HigB is a bacterial mRNA interferase, the toxin of a toxin–antitoxin pair. The site considered here is a patch of β-sheet rich in histidine and phenylalanine, together with the loops around it.

Target sequence: MKVHLIKKQSIEDYVVKNARARASFEIWLSILKRADWNEPSEIVSTFNKADIIGKGTNRVVFNIAGNNYRMICKYHFGATRVHLFIQWIGTHAEYTKLCNEGKQFDINNY

Starting nanobody: QWQLVESGGGLVQAGGSLRLSCTASGFTFSTYDMGWYRQTAGNEREWVALILDEGLIAAADSVKGRFTISRDNAKNTVYLQMNSLKPEDTAVYYCTAERYLGDDGYRQYWGQGTPVTVSS

Predicted complex (target, then binder):
Amino acid sequence: MKVHLIKKQSIEDYVVKNARARASFEIWLSILKRADWNEPSEIVSTFNKADIIGKGTNRVVFNIAGNNYRMICKYHFGATRVHLFIQWIGTHAEYTKLCNEGKQFDINNY
Amino acid sequence: QWQLVESGGGLVQAGGSLRLSCTASGFTFSTYDMGWYRQTAGNEREWVALILDEGLIAAADSVKGRFTISRDNAKNTVYLQMNSLKPEDTAVYYCTAERYLGDDGYRQYWGQGTPVTVSS
Repeated sequence: MKVHLIKKQSIEDYVVKNARARASFEIWLSILKRADWNEPSEIVSTFNKADIIGKGTNRVVFNIAGNNYRMICKYHFGATRVHLFIQWIGTHAEYTKLCNEGKQFDINNY
Repeated sequence: QWQLVESGGGLVQAGGSLRLSCTASGFTFSTYDMGWYRQTAGNEREWVALILDEGLIAAADSVKGRFTISRDNAKNTVYLQMNSLKPEDTAVYYCTAERYLGDDGYRQYWGQGTPVTVSS
């Protein structure tokens, strides 16, 4: 199934303020555009450092630019499309702080 | 026994409006993602709109700005408000309920469909 990203503008808003991230997010977007997923395990097959964080939250954490950035998305596997909702973007250090507070499962900045 | 019952379809002139409803029973509605699909004769079902259990929404580009999905968990009902209807919106509209639980599996329910005809 094709992947529908909601919203690409959230990435643009982030990279305007964090210009070093732009090239890495563009690579991530190009890989996503070609993805064809039918179940959540295939997200990790495409992005092998991605982490499905469990607890029935349907959330995945992408590792962007090696260990520099993290992006939390919520996924939905529909009949004809995978929908991927951007929930949070930040640095690895900010993600670690988020996890220490237990907020990775329900934070929604977008 | 689960059930999804669509209503609100019918014949309408172009530029008109319809509101579809889908009432659910037999499962915990508030924990399911709800959606609408449509199908024209001889074609595959096409995704129209989605509302997650937490209220996040998405719509197909072809209906964005004209169709609005909403839900009322107290009434176990999802709605599709269709404004500025066009002849190309003519289809059978299907309600869906979906929940993905990782290793515990995938739940997907489909309604029977409600026909919508938009005349020019």

On the target, the strands contributed H4, I6, K74, H76, F77, H83, F85 and Q87. Loops supplied N38, E39, G78 to R81 and N108, and P40 sat in a helix. Residues are numbered sequentially along each chain, not by an antibody scheme.

All structures and binding outcomes here were computed, not measured. Each mutant was compared with the parent sequence, meaning the best design up to that point. The first parent was the starting nanobody, which could not be placed reliably on HigB.

## Mutant 1: Q108→V

The CDR3 edit Q108→V was computed to be unfavorable. It exchanged a flexible amide for a short, branched hydrocarbon. Neither version had a dependable pose, so contacts could not explain the loss.

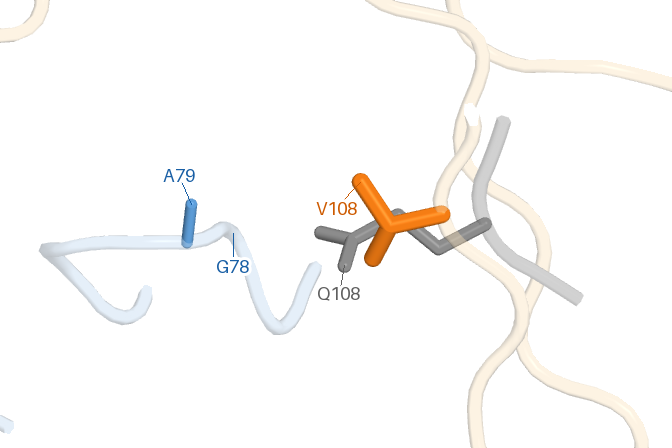
Q108→V beside target G78 and A79, with the old side chain in gray, the new one in orange and target residues in blue. Throughout, dashed lines are the polar contacts of just the one model drawn; the description keeps to bonds found in a majority of the models.

## Mutant 2: L52→Y

With L52→Y in CDR2, the nanobody was a poorer predicted binder. Tyrosine is bulkier and more polar than leucine, but the complex remained too uncertain to say whether either property mattered.

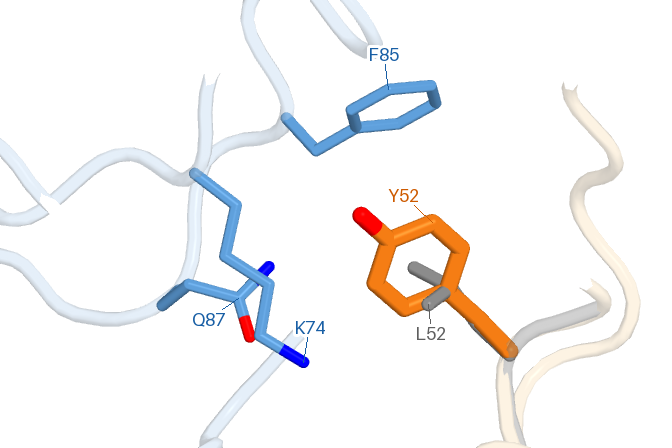
L52→Y near target K74, F85 and Q87, with the old binder laid onto the new pose.

## Mutant 3: L50→S/Y100→E

The predicted effect of L50→S/Y100→E was negative. CDR2 lost a hydrophobic side chain, and CDR3 traded an aromatic ring for a carboxylate. There was still no trustworthy pose, and neither edit could be blamed separately.

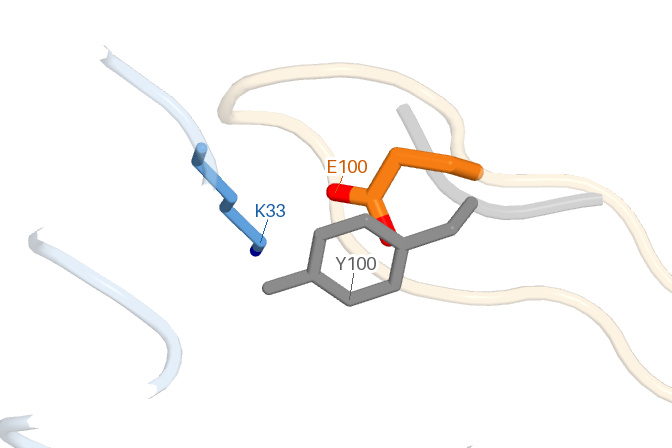
Y100→E near target K33, with the old binder superimposed on the new pose.

## Mutant 4: E54→D

E54→D in CDR2 was computed to be strongly favorable. The nanobody now took up a well-defined pose, in which D54 lay against target K74 and formed a salt bridge with it. Aspartate has glutamate's charge but one methylene fewer, so the gain probably came from better placement of the carboxylate or a better loop shape. This mutant became the parent sequence.

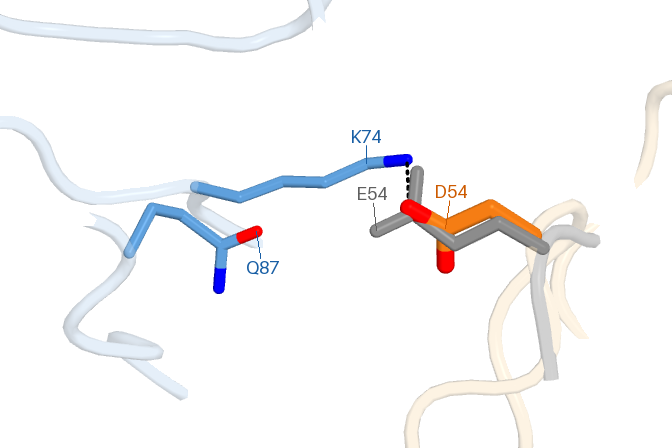
E54→D with target K74 and Q87.

## Mutant 5: Q108→V

On the new parent sequence, Q108→V gave a much poorer predicted binder. Q108 had only grazed target G78 and A79, and V108 held no consistent contact with HigB. So small a change in contacts did not account for so large a loss.

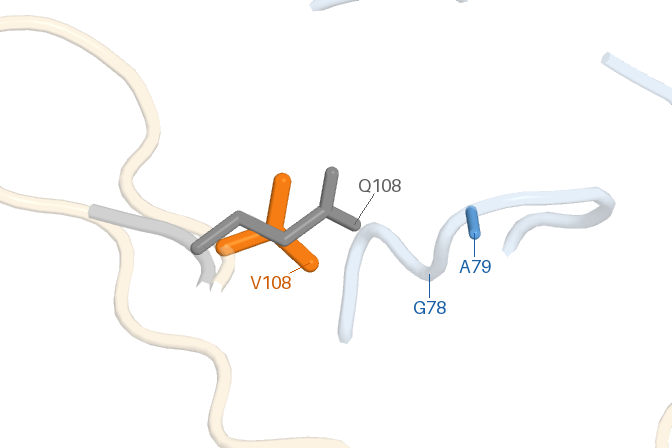
Q108→V next to target G78 and A79.

## Mutant 6: L50→V/Y100→L

L50→V/Y100→L had a strongly negative predicted effect. In CDR2, L50 had spanned target H76, H83 and F85, whereas the shorter valine reached only H76. In CDR3, L100 kept the tyrosine's contact with target P40 and added N58 and Y75. Thinner packing over the sheet was a plausible cause, although the edits were not separated.

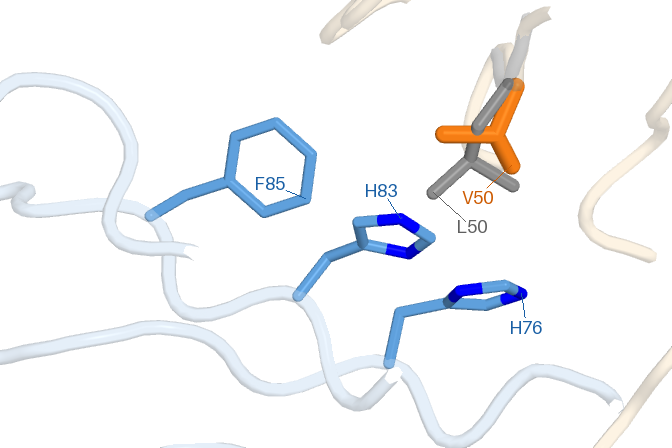
L50→V with target H76, H83 and F85.

## Mutant 7: L52→K/A59→Y

The CDR2 pair L52→K/A59→Y was computed to be highly unfavorable, and the pose became unreliable. L52 had rested on target K74, H76 and F85, while A59 had brushed target H4. A lysine beside K74 may have brought charge repulsion, and the tyrosine may have lacked room.

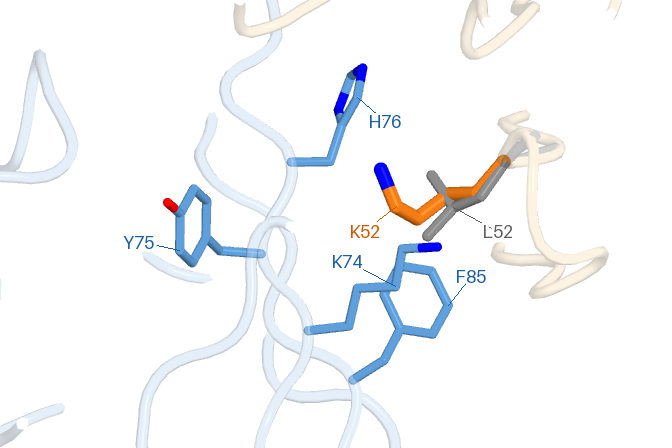
L52→K near target K74, Y75, H76 and F85, with the mutant laid onto the parent's pose.

## Mutant 8: L50→Y/L56→Y

The mutant carrying L50→Y/L56→Y was a far poorer predicted binder and could not be positioned with confidence. Both CDR2 leucines had touched target F85, with L50 also covering H76 and H83. One or both rigid rings may have been too large for that closely fitted surface.

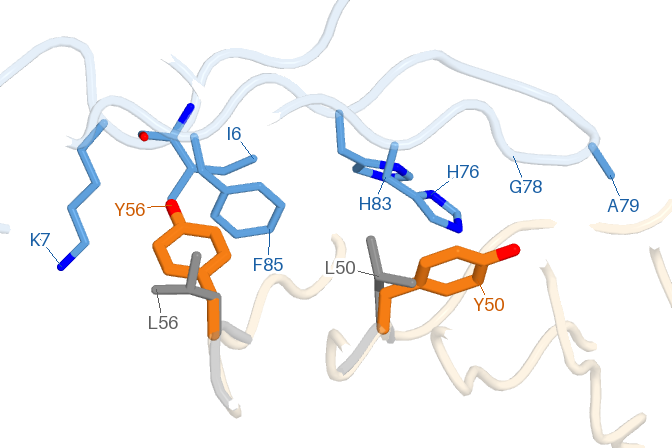
L50→Y/L56→Y overlaid on the parent's pose, with target I6, H76, H83 and F85 among the residues drawn.

## Mutant 9: L56→Y/A58→F

For L56→Y/A58→F, the predicted effect was sharply negative, again with no dependable pose. The methyl group of A58 had fitted against target I6 and F85, and L56 had also leaned on F85. Crowding by CDR2 was a reasonable inference, but this mutant shared L56→Y with the previous one, so the cost of the phenylalanine itself was unknown.

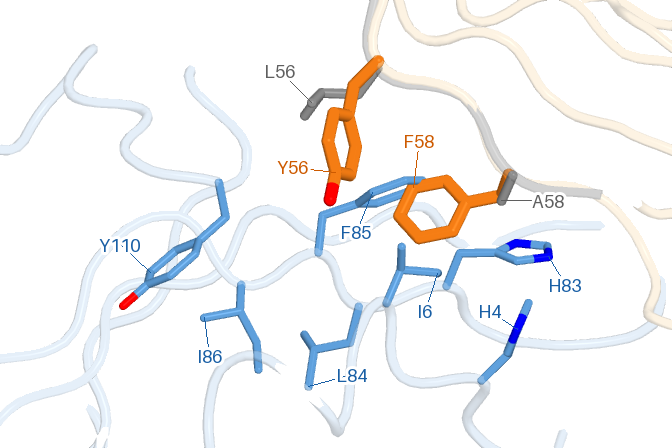
L56→Y/A58→F overlaid on the parent's pose, near target residues including H4, I6, H83 and F85.

## Mutant 10: Y106→L/Q108→V

Y106→L/Q108→V in CDR3 was computed to be favorable. Y106 had lain against target F77 and hydrogen-bonded to its backbone. Leucine gave up that bond but covered both F77 and G78, while V108 settled against target A79. Binder E98 also gained contact with target G78, and framework Y37 lost its packing and backbone hydrogen bond with A79.

Q108→V alone had been very unfavorable on this same parent, so the leucine made the difference, perhaps by letting CDR3 sit differently along the target loop. Both edits were carried forward.

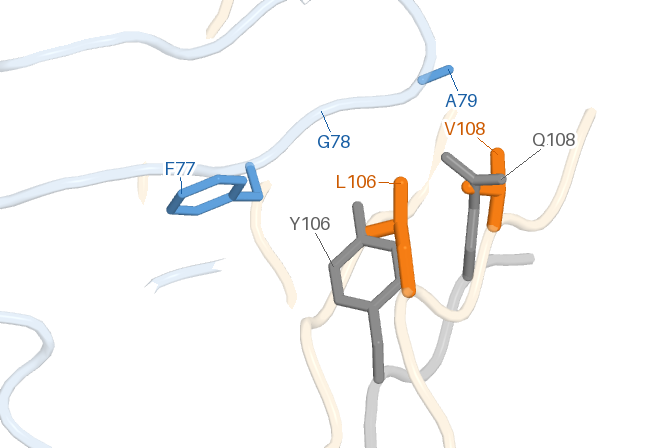
Y106→L/Q108→V with target F77, G78 and A79.

## Mutant 11: L56→P

L56→P produced a much poorer predicted binder. Leucine had contacted target K74 and F85, and proline kept only F85. Proline also restricts the backbone and lacks an amide hydrogen, so it may have distorted the stretch of CDR2 that presented D54.

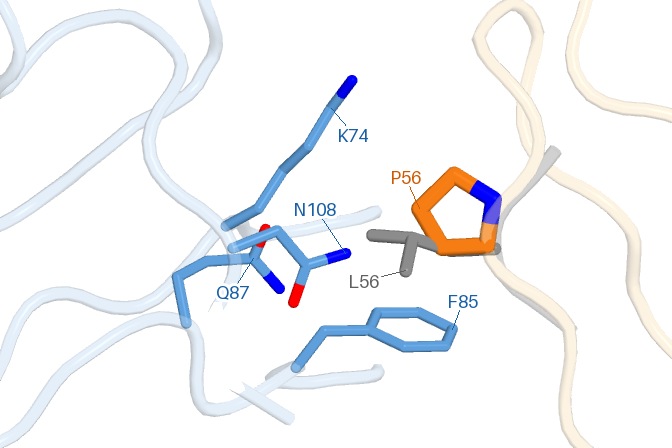
L56→P with target K74, F85, Q87 and N108.

## Mutant 12: D33→S

The predicted effect of D33→S in CDR1 was strongly positive. Aspartate had simply rested against target H76, whereas serine both touched it and formed a hydrogen bond. A small, neutral hydroxyl probably suited this spot better than a carboxylate, which is costly to remove from water. Binder D54 lost its packing against target K74 but kept the salt bridge. S33 joined the parent sequence.

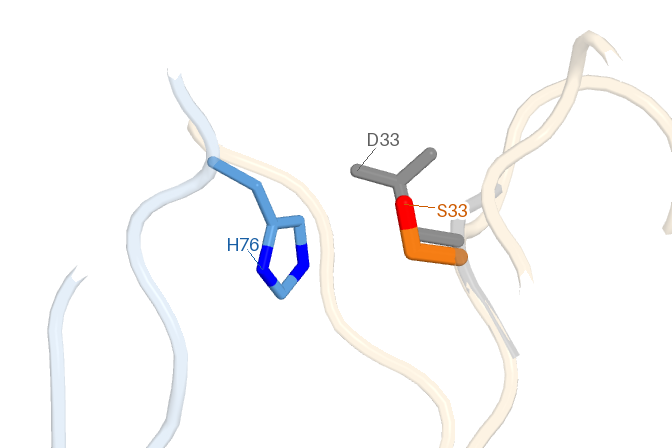
D33→S beside target H76.

## Mutant 13: D54→Q/L56→G

D54→Q/L56→G was computed to be unfavorable. Neutral glutamine could not keep the salt bridge and only skimmed target K74, while glycine left little contact with target F85. Either weakened CDR2 interaction could have explained the result.

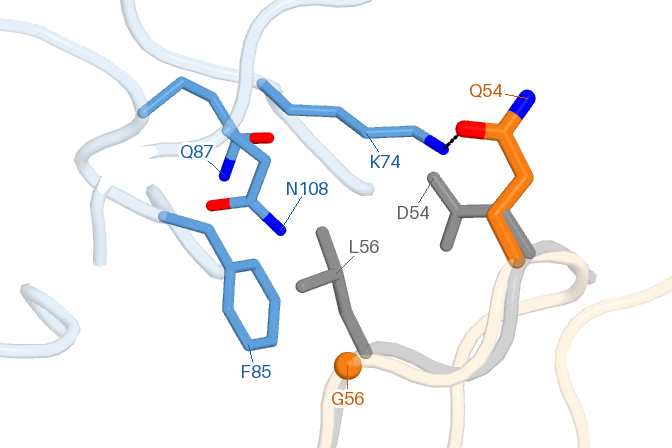
D54→Q/L56→G with target K74, F85, Q87 and N108.

## Mutant 14: L106→G

With L106→G, the predicted effect was strongly negative. The leucine's packing against target F77 and G78 disappeared, and glycine made no lasting contact in its place. This suggested that the side chain was an important anchor, though added flexibility in CDR3 may also have contributed.

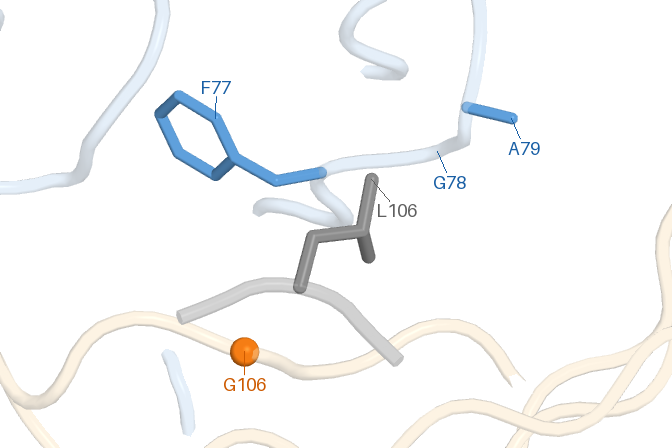
L106→G near target F77, G78 and A79.

## Mutant 15: I57→T/E98→T

The I57→T/E98→T mutant was a poorer predicted binder. In CDR3, T98 retained the hydrogen bond to target H76 and the contact with G78, but lost glutamate's packing against H76 and its bond to the A79 backbone. CDR2 position 57 was marginal before and after. Binder Y37 gained contact with target A79 and a hydrogen bond to T80, without making up the difference. Threonine's shorter reach at 98 was a likely cause, though not an isolated one.

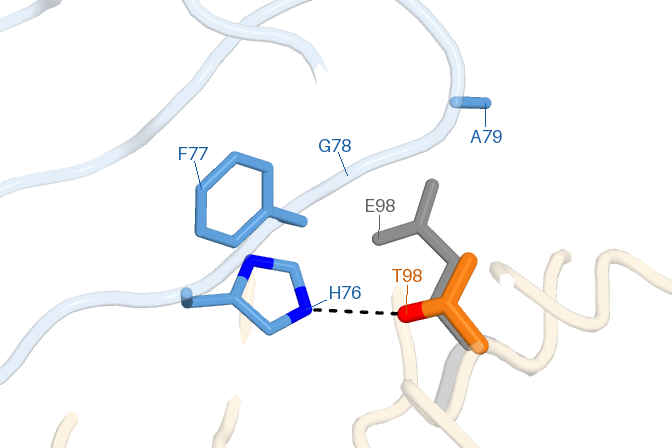
E98→T with target H76, F77, G78 and A79.

## Mutant 16: L50→H/I57→M

L50→H/I57→M in CDR2 was computed to be very unfavorable. Like valine earlier, histidine at 50 touched target H76 but lost H83 and F85. M57 only grazed F85, and binder E98 gained packing against target A79. The flat, polar ring seemed a poor substitute for leucine, although a cost from methionine could not be excluded.

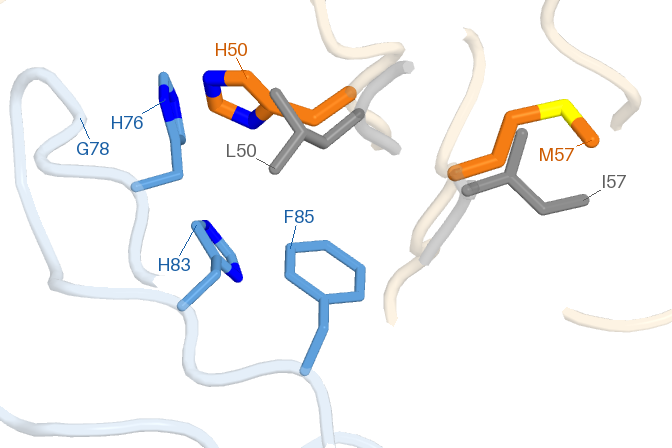
L50→H/I57→M with target H76, G78, H83 and F85.

## Mutant 17: L106→Q

L106→Q made the nanobody a far poorer predicted binder. Glutamine formed hydrogen bonds to the backbone of target F77 and G78 in place of leucine's packing. Such bonds must repay those lost to water, and here they apparently were worth less than the nonpolar contact.

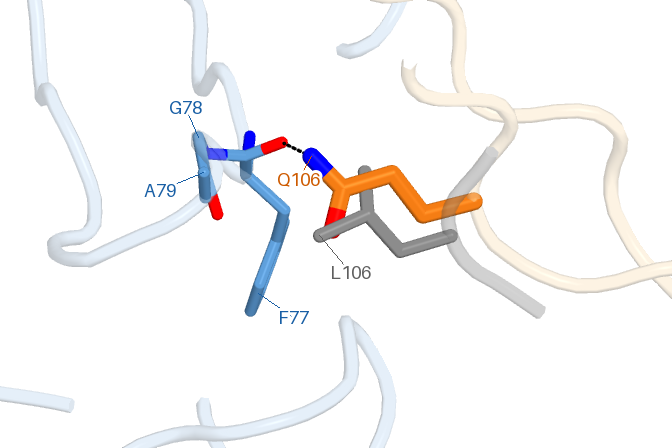
L106→Q beside target F77, G78 and A79.

## Mutant 18: I57→F

The predicted effect of I57→F in CDR2 was roughly neutral. Isoleucine had lightly touched target I6 and F85, and phenylalanine merely brushed F85, as expected of a peripheral position. Binder D54 and L56 regained packing against target K74 with no clear benefit, and the parent sequence kept I57.

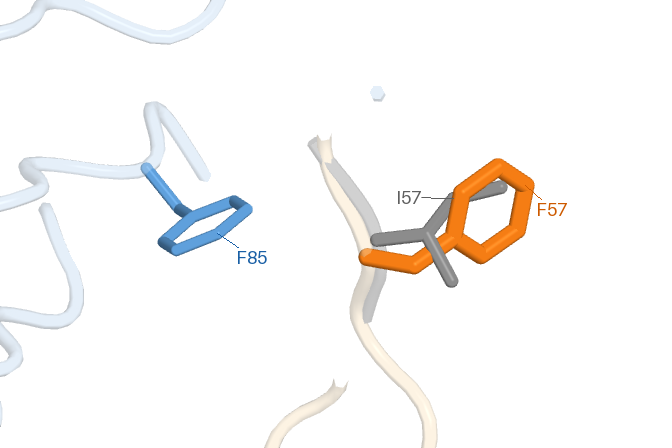
I57→F near target F85.

## Mutant 19: S33→N/L106→Y

S33→N/L106→Y was computed to be strongly unfavorable. N33 preserved both the packing and the hydrogen bond with target H76, but Y106 reached only target F77. Binder E98 lost its contact with target G78 and its bond to the A79 backbone, and binder Y37 replaced V108 against A79. This largely reversed the rearrangement in mutant 10, pointing toward the tyrosine without clearing the asparagine.

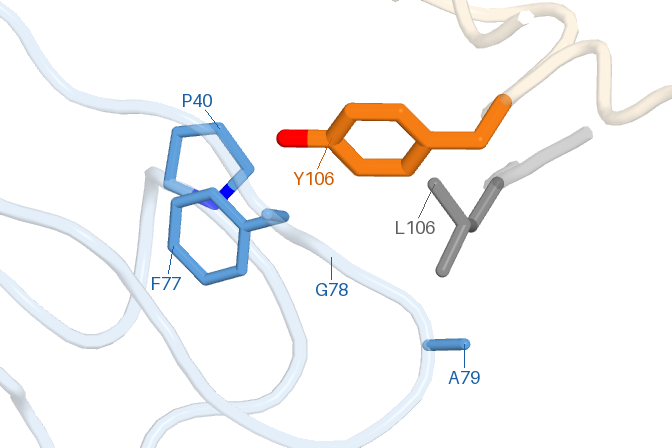
L106→Y with target P40, F77, G78 and A79.

## What HigB wants from a binder

The best design was mutant 12, which carried D33→S/E54→D/Y106→L/Q108→V. It was a far better predicted binder than the starting nanobody, with a confidently modelled interface.

Final sequence: QWQLVESGGGLVQAGGSLRLSCTASGFTFSTYSMGWYRQTAGNEREWVALILDDGLIAAADSVKGRFTISRDNAKNTVYLQMNSLKPEDTAVYYCTAERYLGDDGLRVYWGQGTPVTVSS

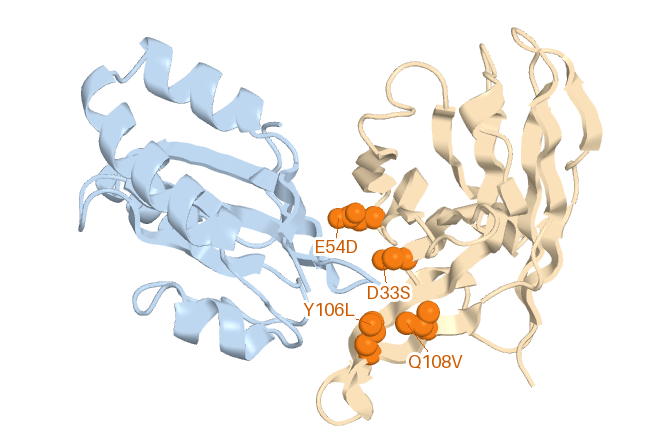
The final complex, with HigB in pale blue, the nanobody in pale orange and side chains that differ from the start as orange spheres.

The predictions favored an aliphatic CDR2 surface over the target's sheet. Binder L50, L52, L56 and A58 gathered around target F85, and between them also reached I6, K74, H76 and H83. Beside this patch, binder D53 and D54 paired with target K74, with aspartate much preferred to glutamate at 54. Target H76 was best served by a small, neutral hydrogen-bonding partner at binder position 33, alongside E98, which was long enough to reach the A79 backbone too.

Along target F77 to A79, the predictions favored leucine at binder position 106, and valine at 108 appeared in an improved design only in its company. Binder Y100 against target E39 and P40 completed the interface, along with framework Y37, W47 and W110, which were never varied. Position 57 tolerated phenylalanine.

The predictions argued against proline at 56 and glycine or glutamine at 106. Less directly, since the evidence came from paired edits, they also disfavored aromatic bulk at 50, 56 and 58, a shorter side chain at 50 or 98, a positive charge at 52 and loss of the negative charge at 54.